A tryptophan on a loop is the most distinctive residue of this site on Peptidase M23. The site also includes a set of strands carrying both hydrophobic and charged side chains, and the binder is a 70-residue helical minibinder.

Target sequence: MKAYVMLALLLFTTAAARSAAPAPSAVRTLPAVSAAVPAPAAWSWPLAPRPAVLRPFDPPPQPWLSGHRGVDLRAASDGGPVTAPESGTVSFVGVVVDRPVITIDHGNGLRSSFEPVRSPLKKGVYVAKGAVVGTLVAGHCGRSPCVHWGVRRGEEYLNPLSFILDLRPSVLLPLKGSGEPGG

Starting binder: MSEKQRKELNELLKELERLAKENPKEAEKVYYGIMSLVKDWVAFGDMSDKEYKEVKKKLEKIKKEYKKNM

The predicted pose of the binder on its target:
């Protein structure tokens, strides 16, 4: 009087072979082109949306003369986020004279400095490209929210904009699966 | 700060002391240029806060002198 219950359960257990969930990224295997390794990926803007350049790079002709050892970038607002243009390690965070500063050692002899930027990060902390490194403080460009971004190789000041992809001719960089040569 | 930076800074301070007596208007321009340089050295980790305070003390003394001579 109970034989009808046991036949229906055996027909539904054969679907257990669905463990093949390959999640291969469609770009996991880049085509093996014979070309040399593509140019390293450009740095990202440290502000979003893409900032206007309020004051260009204009290094002093002599160390004691006036000039501009970085660029001033328009921010959307004071208190907004500033992001790492490239991965690195925090090498300085603190107040310099009267303005908060954060400096990132990118690990290839290049360093970026940002002011006025307040940060809870500590020296030695790793930051990924695009990670928030701090928040913008008012006062650098008068009424306009702005950040000063400086780049050095050793003791040499470099134009930060030379690292930004969107300043180059229409060249698409393949960023997937190939990180910047990091420290 | 590096030995190269220390030597460069000492030479700049010596020249600034000379200018403070001989050409106070030029001394003022050089003073602000040295301040800008040293602030960047602090920002990039080349100069400690202690080193900065010592250098600032020397710079403020020279500033008083060139202002007096203006």
């Amino acid at each position: 009087m109970k034989a009808y219950v046991m036949l229906a359960l055996l027909l539904f257990t054969t679907a257990a072979a669905r463990s093949a969930a390959p999640a291969p990224s469609a770009v996991r295997t880049l085509p093996a082109v014979s070309a040399a390794v593509p140019a390293p990926a450009a740095w990202s803007w440290p502000l979003a949306p893409r900032p206007a350049v309020l004051r260009p790079f204009d290094p002093p002709p002599q160390p004691w003369l006036s000039g501009h050892r970085g660029v001033d970038l328009r921010a959307a607002s004071d208190g907004g986020p500033v992001t790492a243009p490239e991965s690195g390690t925090v090498s300085f965070v603190g107040v310099v004279v009267d303005r908060p500063v954060i400096t990132i050692d990118h690990g290839n002899g290049l360093r970026s400095s940002f002011e006025p930027v307040r940060s809870p990060l500590k020296k030695g902390v790793y930051v990924a490209k695009g990670a928030v490194v701090g928040t913008l403080v008012a006062g650098h460009c008068g009424r306009s929210p702005c950040v000063h971004w400086g780049v050095r190789r050793g003791e040499e000041y470099l134009n930060p904009l030379s690292f930004i992809l969107d300043l180059r001719p229409s060249v698409l960089l393949p960023l997937k699966g190939s990180g910047e040569p990091g420290g | 700060m590096s030995e190269k930076q220390r030597k460069e800074l000492n030479e700049l301070l010596k020249e600034l002391e000379r200018l403070a007596k001989e050409n106070p208007k030029e001394a003022e321009k050089v003073y602000y240029g040295i301040m800008s340089l040293v602030k960047d050295w602090v920002a990039f980790g080349d100069m400690s806060d202690k080193e900065y305070k010592e250098v600032k003390k020397k710079l403020e003394k020279i500033k008083k002198e060139y202002k007096k001579n203006m």

The structures and binding effects described here may be plausible, but all are computed and none is measured.

Initially, the binder's second helix supplies most of the interface, with Phe44 against the target's strands and Asp40 in a salt bridge with target Arg69. Binder Leu12 and Val30 rest on the target's tryptophan, Trp64. Each round mutates the baseline, meaning the best binder so far.

The predicted outcome of the first mutation, L37V, is no real change in binding. In the second helix, Leu37 lies against target Arg69, whereas the shorter valine meets target Pro63. One contact apparently substitutes for the other, and leucine stays.

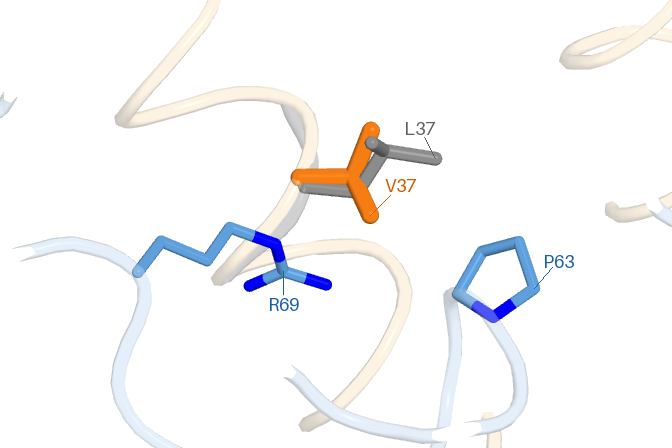
L37V beside target Pro63 and Arg69, with the old side chain gray, the new one orange and target residues blue. Each close-up shows one of several predicted models, with close polar atoms joined by dashes; the text follows the consensus of the predictions, so the two can differ.

Against the baseline, the F44Q variant loses on predicted affinity. Phe44 nestles among target Thr103, Arg111, Ser113, Gly150, Val151, Arg152 and Tyr157, and its backbone hydrogen-bonds to Arg111. The glutamine variant cannot be placed reliably, perhaps because a flexible amide is a poor replacement for a broad ring.

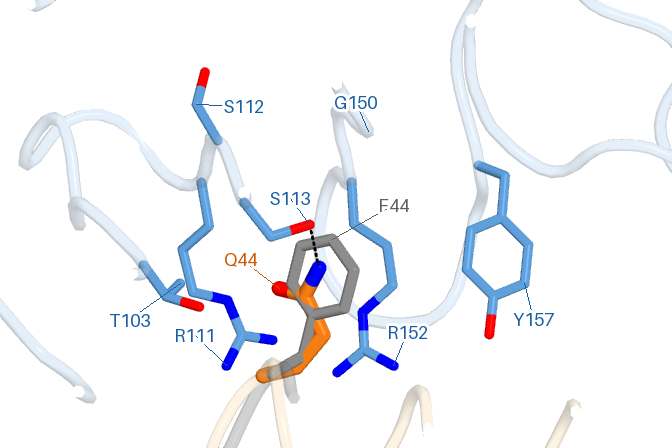
F44Q among target Thr103, Arg111, Ser113 and Arg152.

With A43W, the modelled association with the target seems to deteriorate. This second-helix position keeps its backbone hydrogen bond to target Thr103, and the indole adds contacts with target Val96, Val101 and Glu115. Those contacts do not explain the loss, though crowding a carboxylate with a bulky ring may be costly.

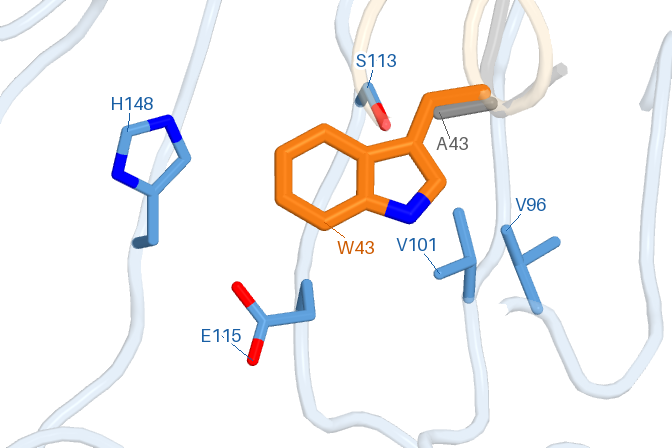
A43W near target Val96, Val101 and Glu115.

Predicted binding after F44L deteriorates sharply. Leucine is hydrophobic but lacks the flat face that phenylalanine presents to the strands, and no dependable pose emerges. Hydrophobicity alone appears insufficient here.

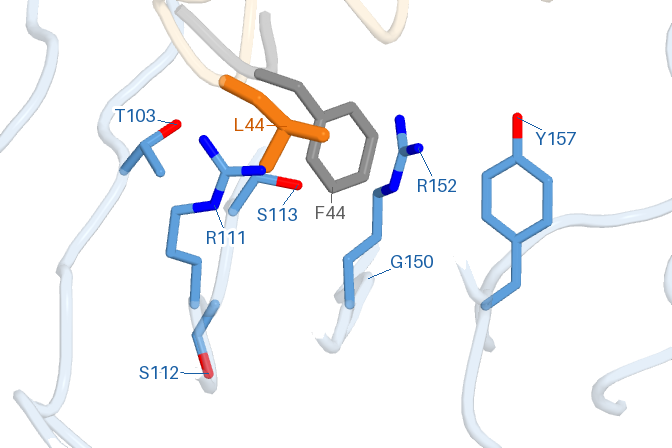
F44L with target Arg111, Ser113, Gly150 and Tyr157.

K29Q is expected to leave affinity intact. Lys29, in the binder's second helix, only grazes target Trp64, and glutamine makes no lasting contact, so there is probably little to lose. The starting design remains the baseline.

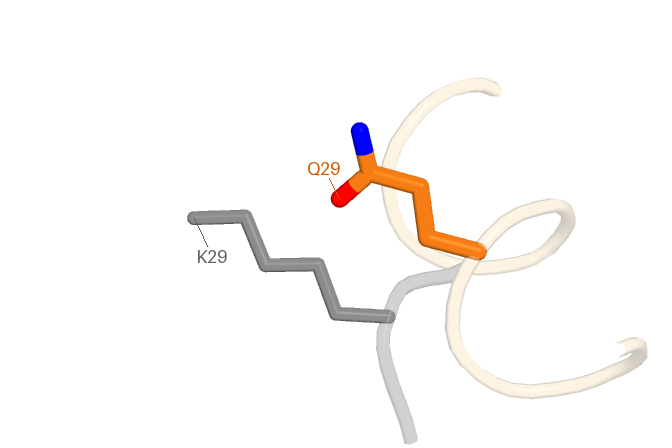
K29Q, with no target residue close enough to draw.

If D40W, A43F and F44Y go ahead together, the baseline is predicted to be by far the better binder. The original residues provide the salt bridge to target Arg69, a backbone bond to target Thr103 and the packing against the strands, while the variant has no trustworthy pose. Three enlarged side chains may overcrowd this helix face, but none can be blamed individually.

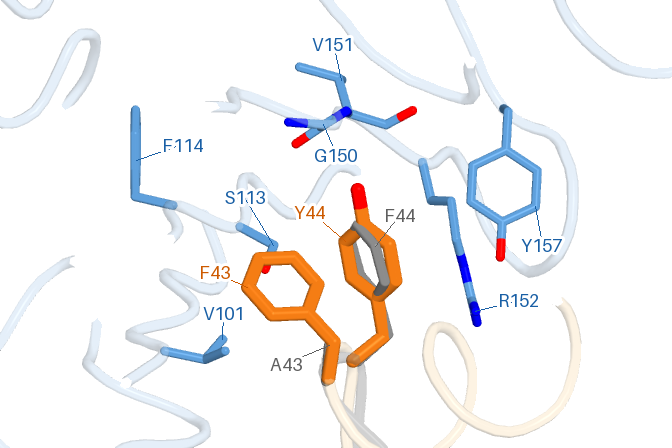
F44Y and A43F, laid onto the earlier design's pose, near target Val101, Ser113 and Gly150.

The computed outcome of F44R is a large loss of binding. No convincing placement replaces the phenyl ring's packing. Arginine would bring a positive charge close to target Arg111 and Arg152, so repulsion is a plausible cause.

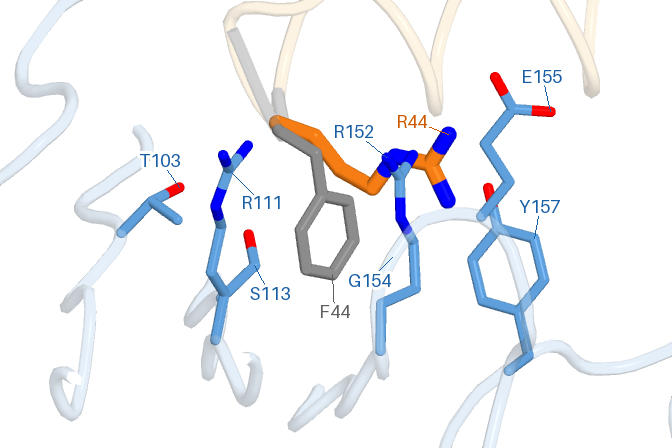
F44R, laid onto the earlier design's pose, near target Arg111, Arg152 and Glu155.

Against the baseline, the F44H variant loses heavily on predicted affinity. Histidine retains a flat ring, yet the binder's position becomes uncertain. Imidazole may be too small and polar to cover the surface that phenylalanine does.

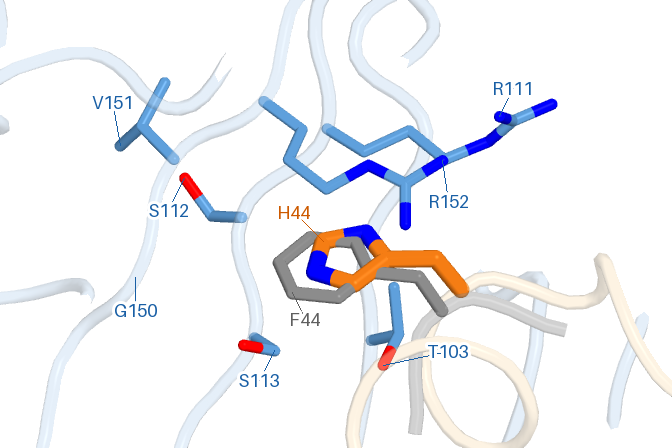
F44H among target Thr103, Ser113, Val151 and Arg152.

With F44Y alone, the modelled association seems to improve. Tyrosine keeps the backbone bond to target Arg111 and still lies against Arg111, Ser113 and Arg152. Its packing is less extensive, but it gains a hydrogen bond to the backbone of target Gly150, presumably through its hydroxyl. F44Y enters the baseline, showing that a losing combination can conceal a useful mutation.

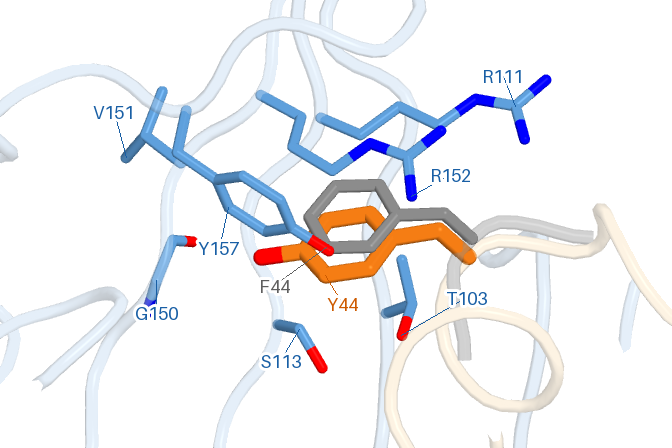
F44Y, with the old binder laid onto the new pose, near target Arg111, Ser113, Gly150 and Arg152.

Predicted binding after E8M, V30L and A43K improves. In the first helix, Met8 keeps glutamate's contact with target Pro63 and also reaches Trp64. In the second, Leu30 meets that tryptophan, which Val30 no longer steadily touches in the baseline. Binder Lys43 retains the backbone bond to target Thr103, lies along Val101 and forms a salt bridge with Glu115.

Better hydrophobic cover and a complementary charge could both help, even though binder Lys39 now sits near the like-charged target Arg99. All three mutations carry forward, with their separate contributions unknown.

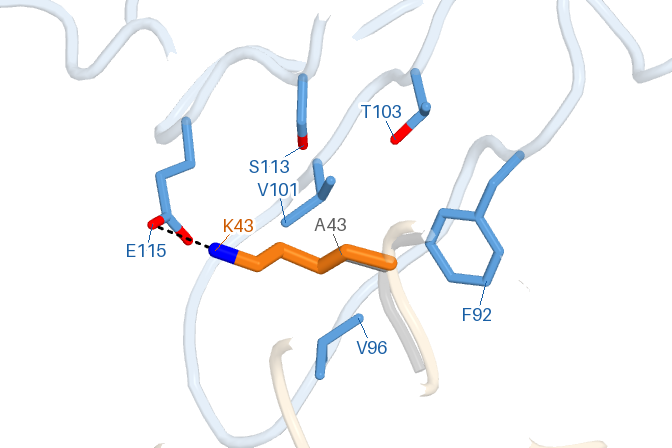
A43K with target Val101, Thr103 and Glu115.

L12F is expected to lower affinity. Like leucine, this first-helix phenylalanine touches target Trp64, and it also reaches target Tyr4, but binder Met8 loses its own contact with Trp64. The larger ring may displace a useful neighbor, and Leu12 stays.

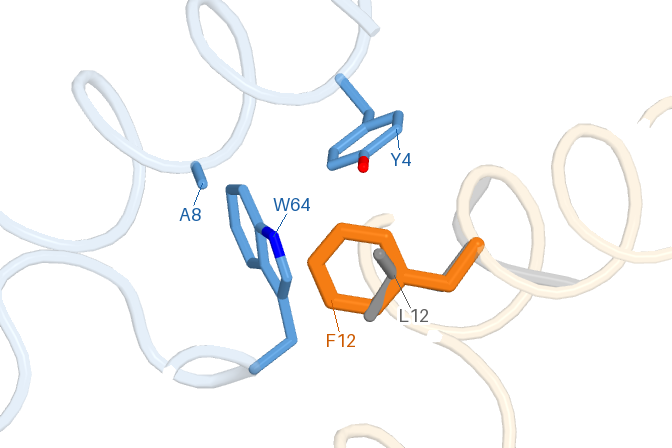
L12F, with the old binder laid onto the new pose, near target Tyr4, Ala8 and Trp64.

If K63E goes ahead, the baseline is predicted to be matched as a binder. Neither residue at this third-helix position steadily contacts the target, which probably explains why reversing the charge matters so little. Lysine is retained.

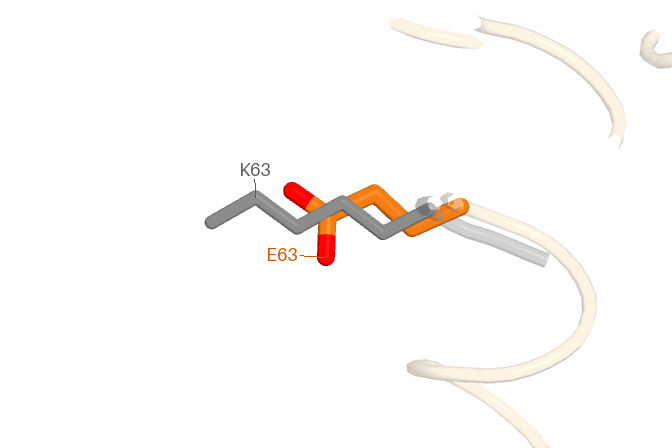
K63E, with no target residue within drawing range.

The predicted outcome of Y52F is a gain in binding. Tyr52, in the binder's third helix, merely brushes target Val97, whereas phenylalanine settles against it. Removing the hydroxyl plausibly suits this nonpolar partner. Meanwhile, binder Lys39 loses both its unfavorable proximity to target Arg99 and a salt bridge with target Glu115. Y52F joins the baseline.

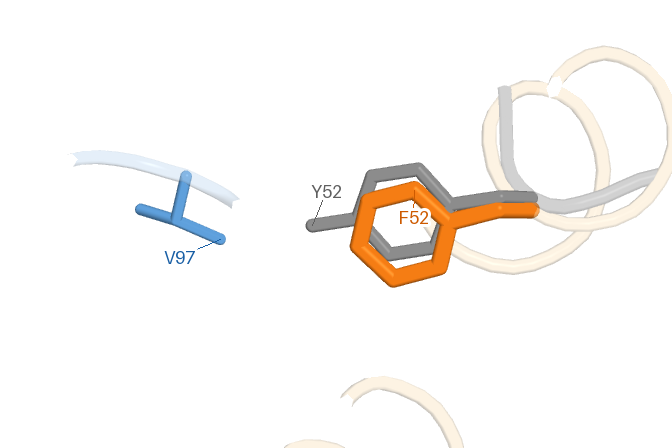
Y52F beside target Val97.

Against this baseline, the E54K variant ties on computed affinity. This third-helix position has no persistent target contact before or after. Binder Val42 picks up a contact with target Val96 without evident benefit, and the mutation is set aside.

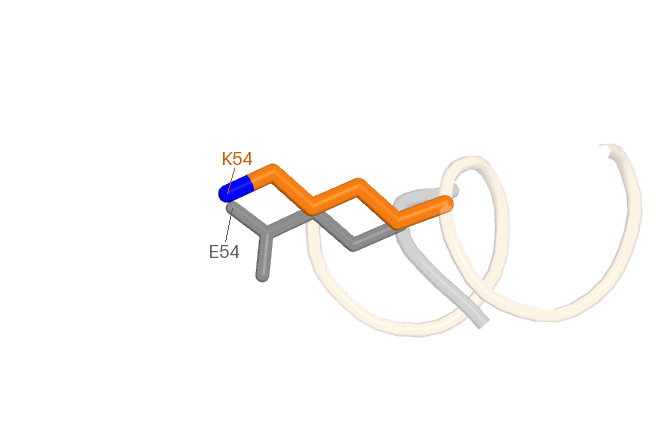
E54K, with no target residue near enough to show.

With Y44N, the modelled association seems to deteriorate severely. Asparagine touches only target Arg152, giving up the hydrogen bonds to Arg111 and Gly150 and the packing against Arg111 and Ser113. It can form hydrogen bonds, but is probably too short to stand in for tyrosine.

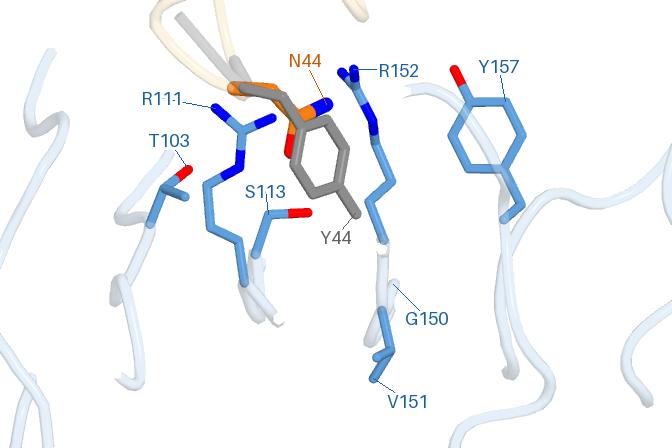
Y44N among target Arg111, Ser113, Gly150 and Arg152.

Predicted binding after V42P, Y44F and D46P deteriorates greatly. Binder position 42 shifts from target Phe92 to Val96, and Phe44 lacks the bond to target Gly150. In the following loop, Pro46 forfeits aspartate's salt bridge with target Arg152. Other contacts rearrange too: binder Met8 leaves target Trp64, while binder Lys4 pairs with target Glu155. Lost polar bonds and a proline straining the second helix could both matter, but this round cannot separate them.

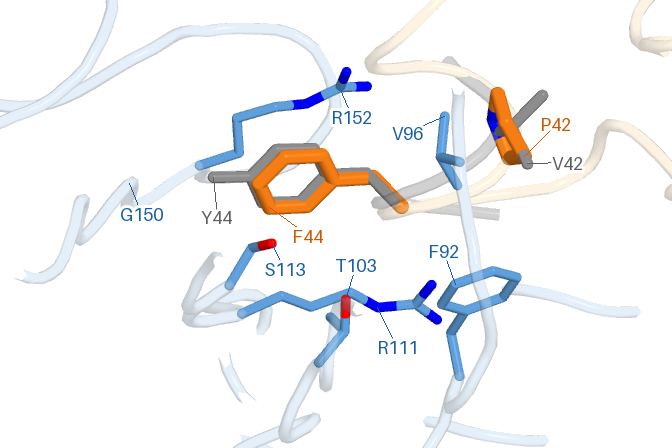
Y44F and V42P near target Phe92, Val96, Gly150 and Arg152.

K39R is expected to leave affinity about where it is. Both residues, in the second helix, lie against target Val96 and Val97, and arginine adds a hydrogen bond to the Val96 backbone and a salt bridge with target Glu115. The cost of stripping water from these groups may offset the new bonds. Lys39 stays.

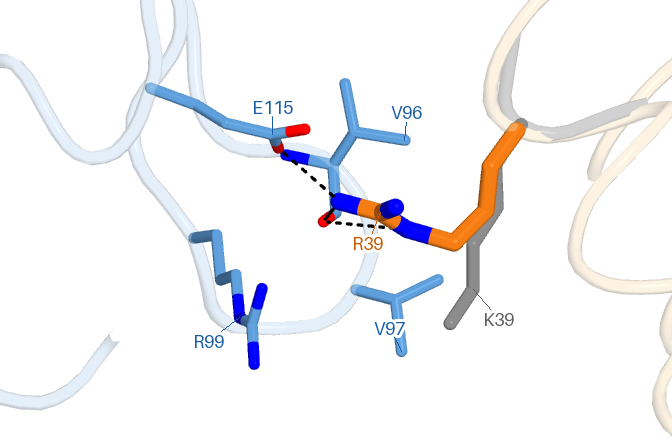
K39R beside target Val96, Val97, Arg99 and Glu115.

The best design of the series carries E8M, V30L, A43K, F44Y and Y52F. It has a confidently modelled interface and is predicted to bind far better than the start.

Final binder: MSEKQRKMLNELLKELERLAKENPKEAEKLYYGIMSLVKDWVKYGDMSDKEFKEVKKKLEKIKKEYKKNM

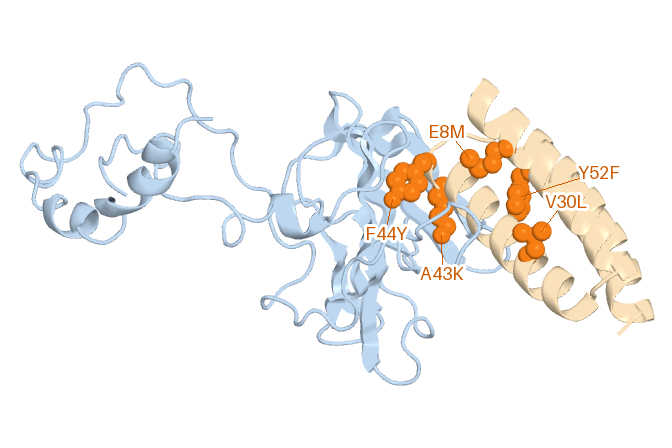
The whole final complex, with the target pale blue, the binder pale orange and side chains that differ from the start as orange spheres.

For this target, the predictions favor above all a six-membered aromatic ring at binder position 44, preferably tyrosine, which can hydrogen-bond to target Gly150. They also favor phenylalanine at 52 against target Val97. Methionine at 8 and leucine at 30, flanking target Trp64 alongside binder Leu12, are supported as a group with lysine at 43, which pairs with target Glu115. Binder Asp40 and Asp46, which finally meet target Tyr157 and Arg152 respectively, look worth keeping, although both are changed only in combinations.

The predictions disfavor smaller, nonaromatic or positively charged side chains at 44, tryptophan at 43 and phenylalanine at 12, and less certainly prolines at 42 and 46. Charge reversals away from the interface offer little, and added contacts do not by themselves mean better predicted binding.